Biochemist: The target is a PqqD family protein from Deinococcus, and the binder is an 88-residue minibinder.

The target sequence is: MWEAHPEVLVTDLGDELVLMHTGSSQMFQLNGSGRVVWQALPATTRQIASTLTGAFEVEDSQAERDADTLLADLEAKNLIQRR

The starting binder is: HMSKKDKKIAKEIEKLIEKLIKMAEAIMGSPPGAGQYIIFKLILKGFKKADEEILKRLIKLLERMKPFFGEDIKKVIEKVIELMKKLL

Co-folded model of the target and the binder:
């Protein structure tokens, strides 16, 4: 199960989220599918893939690949962690 | 509708955020990782469309950002926060 990293501060600007990792002093923007994934946390990869299928009318296998890609990117940036 | 005083304050806020964008651009010319530049651009975009609730969120974001900057940028951020609070 994935969760937001506890050191990330979130500011919701409507169409976009601003994520600020206080430990690394880095700032990131999320919109589109990245924002949808973030707002589904905490969640499993399967739950995130289901959310993407519902929001974007993609087939299940594509949603699973998109979920894996987005989560790997967020994890590499230290924005999410395993619970 | 905004008063003449409030319109003047809003224009000053936009000028100061544009200054922040330019200061962040100068830093970007060294190492990659222009998150500051992108975030200040998002703040400007959000301010131009802000209602009262979004304005409060922008103030909170700027307050959270202050500790991550050197004194020159921090002072400009503090002025932006001061002026945004006057519009509330």
């Amino acid at each position: 199960m994935w969760e937001a990293h506890p050191e990330v501060l979130v500011t919701d600007l409507g169409d976009e989220l601003v994520l600020m990792h206080t430990g690394s002093s880095q700032m990131f923007q999320l919109n589109g599918s990245g924002r949808v994934v973030w707002q589904a946390l905490p969640a499993t990869t399967r739950q995130i893939a289901s959310t993407l299928t519902g929001a974007f009318e993609v087939e299940d296998s594509q949603a699973e690949r998109d979920a894996d890609t987005l989560l790997a990117d967020l994890e590499a940036k230290n924005l999410i962690q395993r619970r | 509708h905004m008063s003449k005083k409030d319109k003047k304050i809003a224009k000053e806020i936009e000028k100061l955020i544009e200054k922040l964008i330019k200061m962040a651009e100068a830093i970007m010319g060294s190492p990659p990782g222009a998150g500051q530049y992108i975030i200040f651009k998002l703040i400007l975009k959000g301010f131009k469309k802000a209602d009262e609730e979004i304005l409060k969120r922008l103030i909170k974001l700027l307050e959270r950002m202050k500790p991550f900057f050197g004194e020159d940028i921090k002072k400009v951020i503090e002025k932006v926060i001061e002026l945004m609070k006057k519009l509330l």

Where do they meet?

Structural biologist: The site consists mainly of strands and adjoining loops. The target offers nonpolar L9, L13, V18, M20 and M27, along with acidic D12, D15 and E16, and the binder faces them with its second and third helices. All structures and binding effects here are computed predictions, so experiments might give different answers.

Biochemist: What does the first step, A10K in the binder, do?

Structural biologist: It is predicted to be neutral. Neither alanine nor lysine at this spot in helix 1 makes lasting contact with the target. The starting design remains the running best.

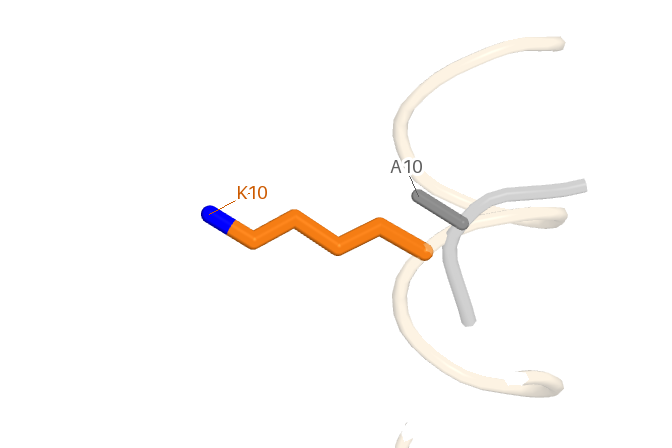
Binder substitution A10K is shown with the old side chain gray and the new one orange; target residues, blue in close-ups, are too distant to appear here. These views use one predicted model apiece and draw its polar contacts as dashes; a bond that most other predictions lack is treated as absent in the text.

Biochemist: How about L42Y/F68N?

Structural biologist: That pair is predicted to be severely damaging and is dropped. Binder L42 in helix 2 rests against target Q29, while F68 in helix 3 covers target M20, T22, S25 and M27. The variant has no reliable modelled placement. Crowding by tyrosine or lost nonpolar coverage with asparagine could be responsible.

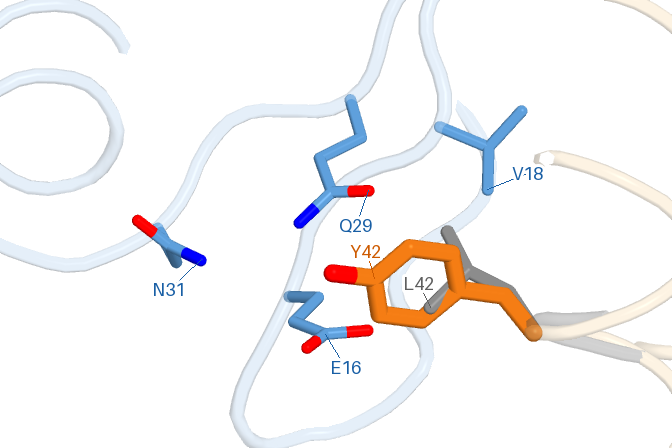
L42Y is overlaid on the earlier design's pose, beside target E16, V18, Q29 and N31.

Biochemist: And I39R/R57Q?

Structural biologist: It is predicted to be strongly deleterious, so the starting design stays. Binder I39 in helix 2 contacts target V18 and M27, and R57 in helix 3 hydrogen-bonds to the target's D12 backbone. The new arrangement is uncertain. Arginine plausibly suits that greasy patch poorly, but this step cannot separate the substitutions.

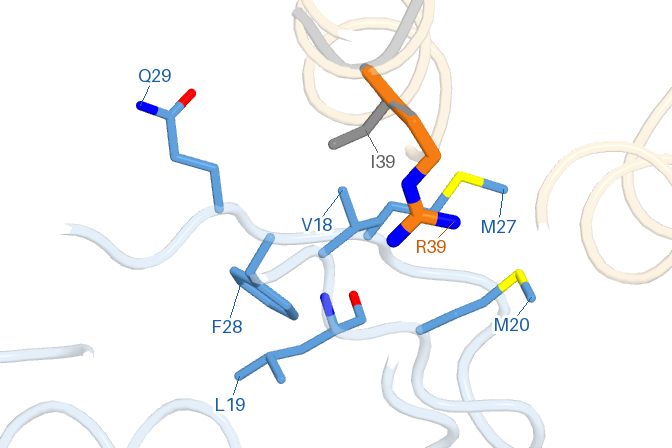
I39R is overlaid on the earlier design's pose, near target V18, M20, M27 and Q29.

Biochemist: What happens with G46K/F68L?

Structural biologist: This is predicted to be advantageous and becomes the running best. Where glycine in helix 2 had no steady partner, K46 lies against target L13, hydrogen-bonds to its backbone and forms a salt bridge with target D15. Binder L68 keeps target S25 and M27 but gives up M20 and T22, and binder R64 also leaves M20. Lysine's reach toward the acidic loop may outweigh those losses, though either substitution could contribute.

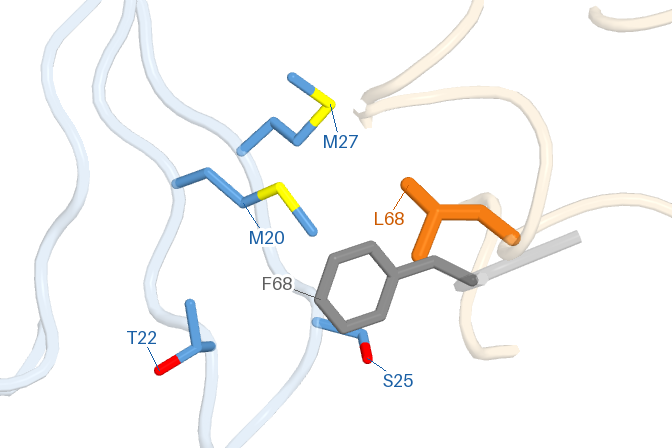
F68L is shown with target M20, T22, S25 and M27.

Biochemist: On that background, what does L42F do?

Structural biologist: It is predicted to be highly damaging and is rejected. Phenylalanine keeps leucine's contacts with target L13, E16 and Q29 and adds V18, while binder Q36 reaches target M27. However, binder K46 and I54 both lose their packing against target L13. The larger ring may disturb how its neighbours fit around that loop.

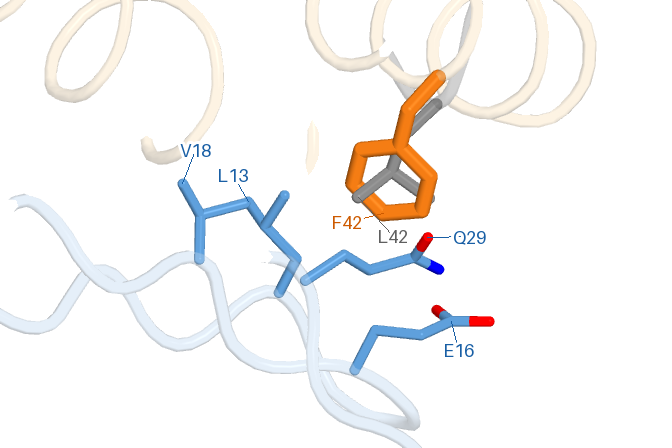
L42F is shown among target L13, E16, V18 and Q29.

Biochemist: How does I39V/M65E fare?

Structural biologist: It is predicted to be deleterious, leaving the running best unchanged. Valine still meets target V18 and M27, glutamate in helix 3 still meets M27, and binder Q36 joins them there. The contacts alone don't explain the decline, although putting a carboxylate against methionine may carry a cost in shed water.

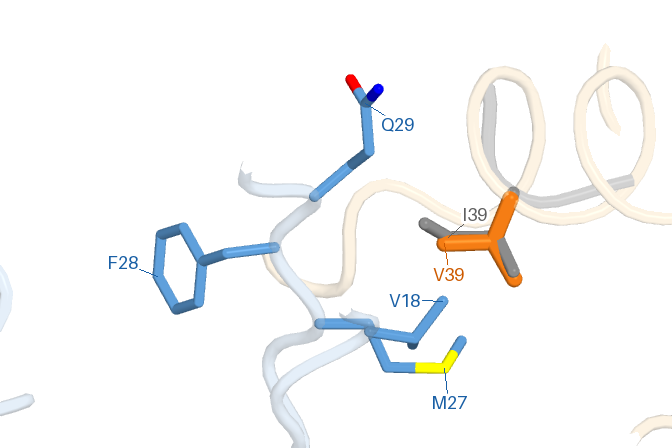
I39V is shown beside target V18, M27, F28 and Q29.

Biochemist: What about L58N?

Structural biologist: This substitution is predicted to be damaging, so leucine stays. From helix 3, L58 sits against target L13, whereas asparagine only grazes it, and the salt bridge from binder K46 to target D15 disappears. A polar amide is probably a poor partner for the target's leucine.

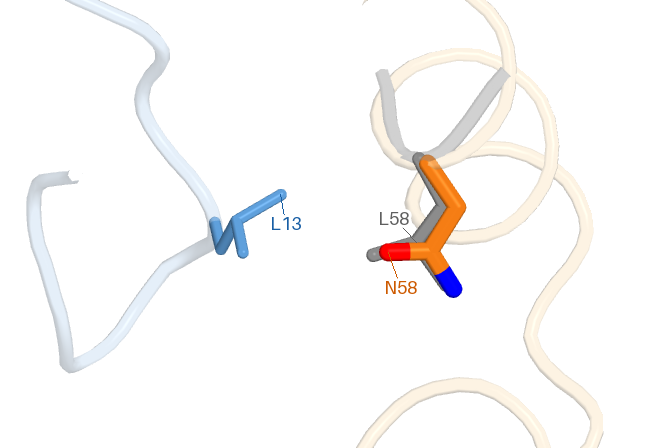
L58N is shown next to target L13.

Biochemist: And K46N/L68R?

Structural biologist: The pair is predicted to be severely deleterious and is set aside. Binder K46 had engaged target L13 and D15, and L68 target S25 and M27, but the variant cannot be placed with confidence. Asparagine lacks lysine's reach and charge, while arginine brings charge to a largely nonpolar surface. Either might matter.

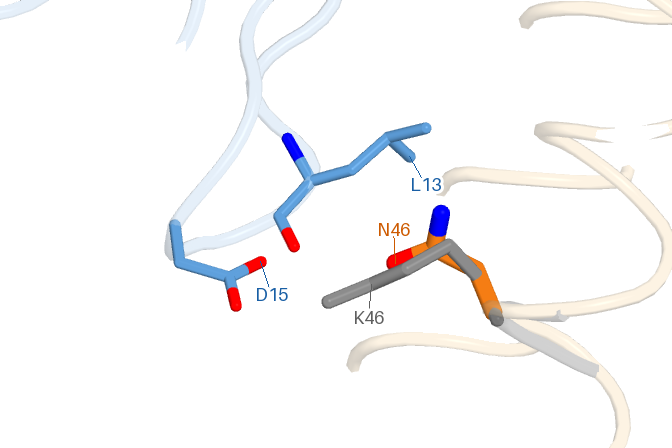
K46N is overlaid on the earlier design's pose, with target L13 and D15.

Biochemist: What comes of L42K/R57L?

Structural biologist: It is predicted to be very damaging, and neither substitution is kept. No dependable complex emerges. Lysine replaces a leucine nestled against target L13, E16 and Q29, and leucine cannot reproduce arginine's hydrogen bond and salt bridge to target D12. The charge and nonpolar surface may simply be misplaced.

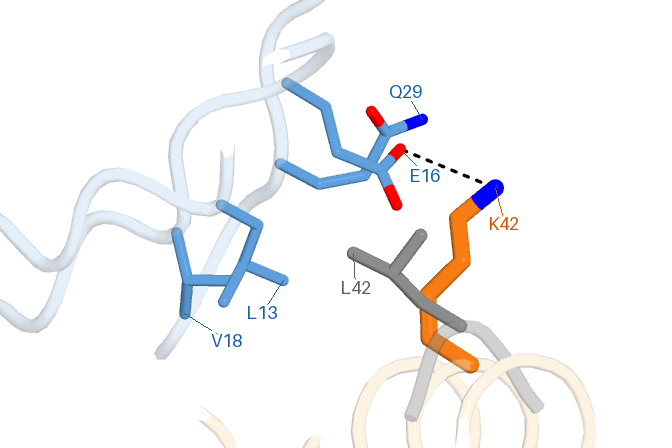
L42K is shown with target L13, E16, V18 and Q29.

Biochemist: How about R57A/L61Y?

Structural biologist: That is predicted to be strongly deleterious and is discarded. Alanine removes the group that bonds to target D12, and tyrosine enlarges a helix 3 residue seated on target T11 and V18. Crowding against the strands is plausible, but the modelled pose is too uncertain to show it.

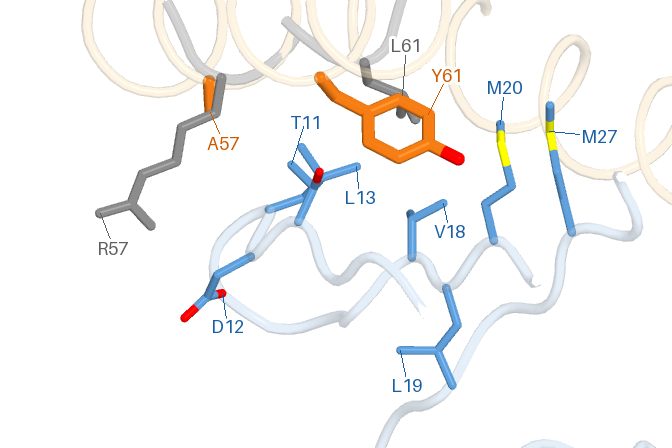
L61Y and R57A are shown with target residues including T11, D12, L13 and V18.

Biochemist: What does K46M/L61F give?

Structural biologist: It is predicted to be severely damaging, so the running best holds. There is no trustworthy binding geometry. Methionine cannot supply lysine's polar links to target L13 and D15, and another ring replaces the leucine over target T11 and V18. Space at binder position 61 may be limited, though neither aromatic substitution appears alone.

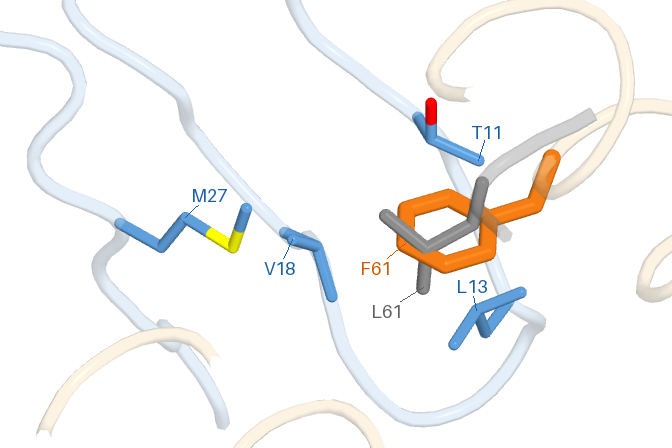
L61F is shown near target T11, L13, V18 and M27.

Biochemist: And R57K/R64K?

Structural biologist: This step is predicted to be tolerated, with no clear gain, so both arginines stay. Binder K57 keeps the backbone hydrogen bond to target D12 without the salt bridge. In helix 3, K64 keeps the hydrogen bond to target T11 but loses L9 and the V10 backbone. Target M27 trades binder L68 for Q36. The lost contacts seem dispensable here.

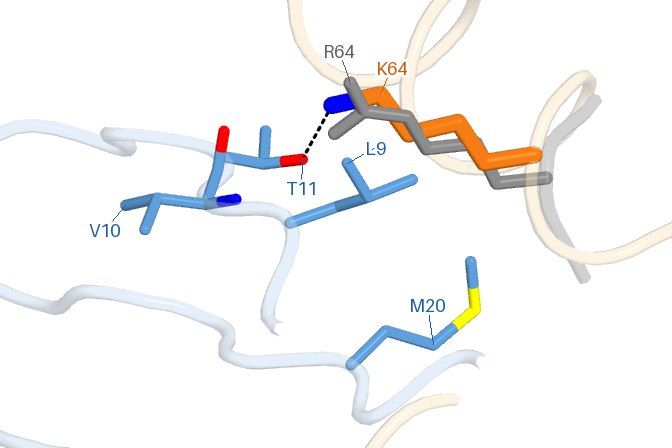
R64K is shown alongside target L9, V10, T11 and M20.

Biochemist: What does R57Q do alone?

Structural biologist: It is predicted to be neutral and is not carried forward. Glutamine gives up arginine's bonds to target D12 and merely brushes T11, D12 and L13, while binder L42 loses target E16. That tolerance suggests I39R was the main liability in the earlier I39R/R57Q pair, although the background differs.

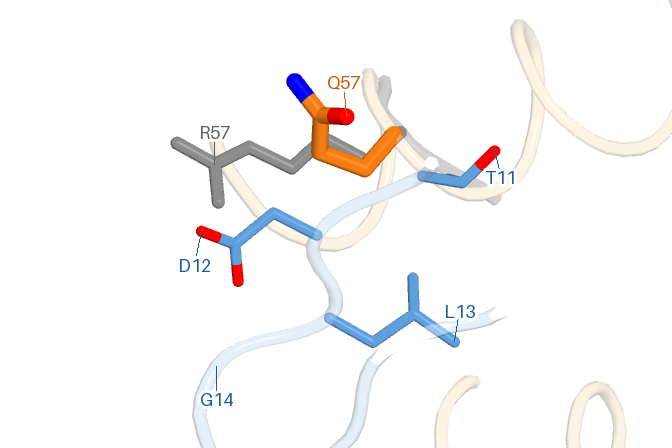
R57Q is shown with target T11, D12, L13 and G14.

Biochemist: How does I39G/R64M turn out?

Structural biologist: It is predicted to be highly deleterious and is dropped. The binder finds no convincing position. Glycine removes the side chain covering target V18 and M27 and may loosen helix 2. Methionine might still reach target L9, but cannot replace arginine's hydrogen bonds to target V10 and T11.

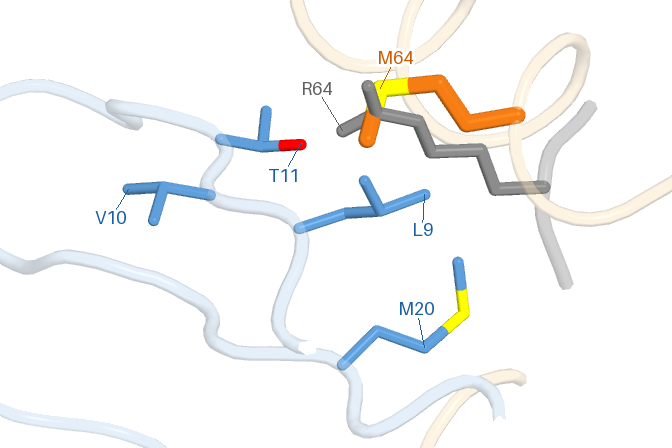
R64M is shown beside target L9, V10, T11 and M20.

Biochemist: What about I39V/I54M?

Structural biologist: The pair is predicted to be beneficial and joins G46K/F68L in the running best. Binder V39 retains target V18 and M27, and M54 in helix 3 retains target L13. Binder P32 and Q36 gain target S25 and M27 respectively, while K46 now pairs with target E16 instead of D15. Reshaped nonpolar side chains may let the binder settle better, though neither earns the credit alone. This also points toward M65E as the likelier problem in I39V/M65E.

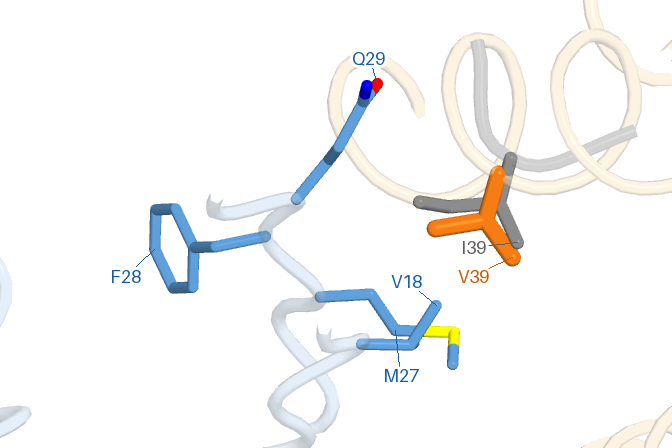
I39V is shown with target V18, M27, F28 and Q29.

Biochemist: From there, what does K46D/L68Y do?

Structural biologist: It is predicted to be damaging and is not adopted. Lysine had engaged target L13 and E16, whereas aspartate puts a negative charge near E16, probably causing repulsion. Tyrosine keeps target M20 and S25 but exchanges M27 for T22. Other contacts shift too: binder R57 replaces M54 against target L13 and loses its backbone hydrogen bond to target D12, while binder F69 picks up target M27. Charge may therefore be only part of the explanation.

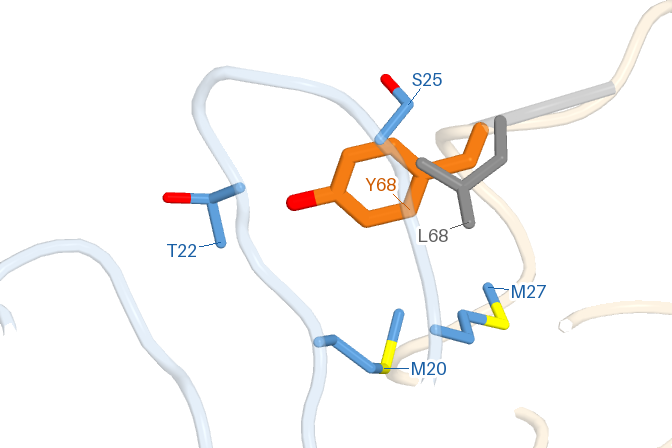
L68Y is shown among target M20, T22, S25 and M27.

Biochemist: And L42F/K46Y?

Structural biologist: That is predicted to be strongly deleterious, and the running best stands. Binder L42 and K46 both engage target L13 and E16, and with rings in their place the complex is poorly defined. L42F was already very damaging alone, so tyrosine's share is unclear.

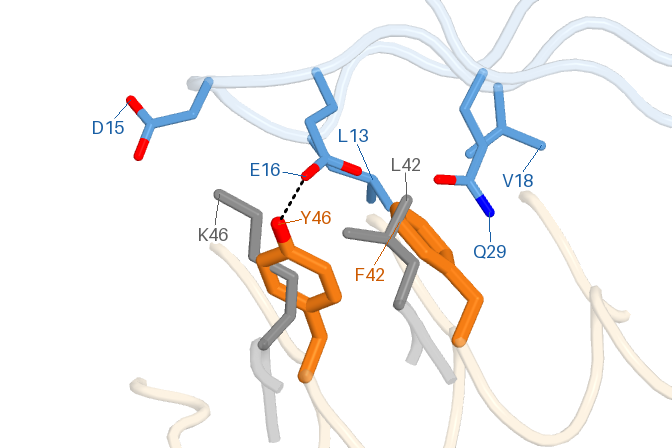
L42F and K46Y are shown with target L13, D15, E16, V18 and Q29.

Biochemist: What happens with F69V?

Structural biologist: It is predicted to be advantageous and becomes the running best. Phenylalanine in this binder loop had no persistent target contact, and valine only skims target M27. Elsewhere, binder L61 and R64 gain target M20, and P31 gains target Q26 as P32 leaves target S25. The benefit may be indirect, with a smaller side chain letting nearby residues seat more closely.

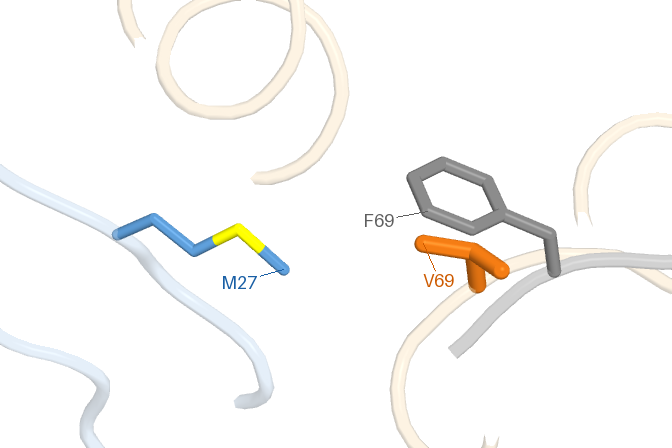
F69V is shown near target M27.

Biochemist: Which design comes out best overall?

Structural biologist: The one carrying I39V/G46K/I54M/F68L/F69V. Together these are predicted to be strongly advantageous over the start, with a confidently modelled interface.

Its sequence is: HMSKKDKKIAKEIEKLIEKLIKMAEAIMGSPPGAGQYIVFKLILKKFKKADEEMLKRLIKLLERMKPLVGEDIKKVIEKVIELMKKLL

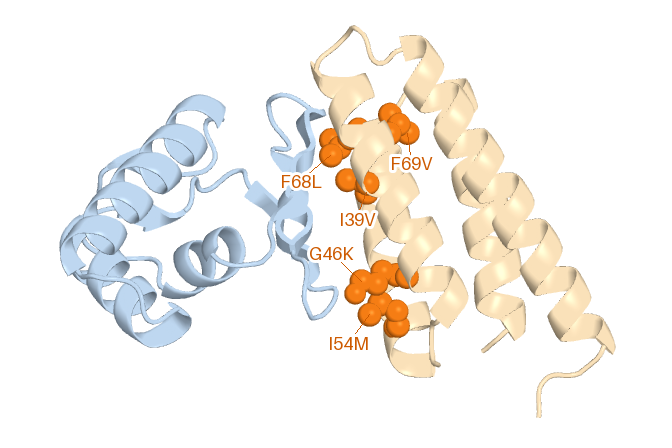
The whole final complex shows the target in pale blue and the binder in pale orange, with side chains that differ from the start as orange spheres.

Biochemist: So what does this target want from a binder?

Structural biologist: The predictions favor nonpolar side chains of moderate size. Binder V39, L61, M65 and L68 cover the target's V18, M20 and M27 patch, while binder L42, M54 and L58 surround target L13. Beside them, they favor a long, positive side chain at binder position 46, which reaches the target's L13 backbone and, with binder K45, pairs with target E16. Binder R57 and R64 bond to the target's V10 to D12 stretch but accept lysine, and position 57 also accepts glutamine. At binder position 69, valine is preferred to phenylalanine.

The clearest things to avoid in the binder are phenylalanine at 42 and asparagine at 58. With less certainty, because the substitutions come in pairs, the predictions also disfavor rings at 61, arginine or glycine at 39, negative charge at 46 or 65, and polar or charged side chains at 68.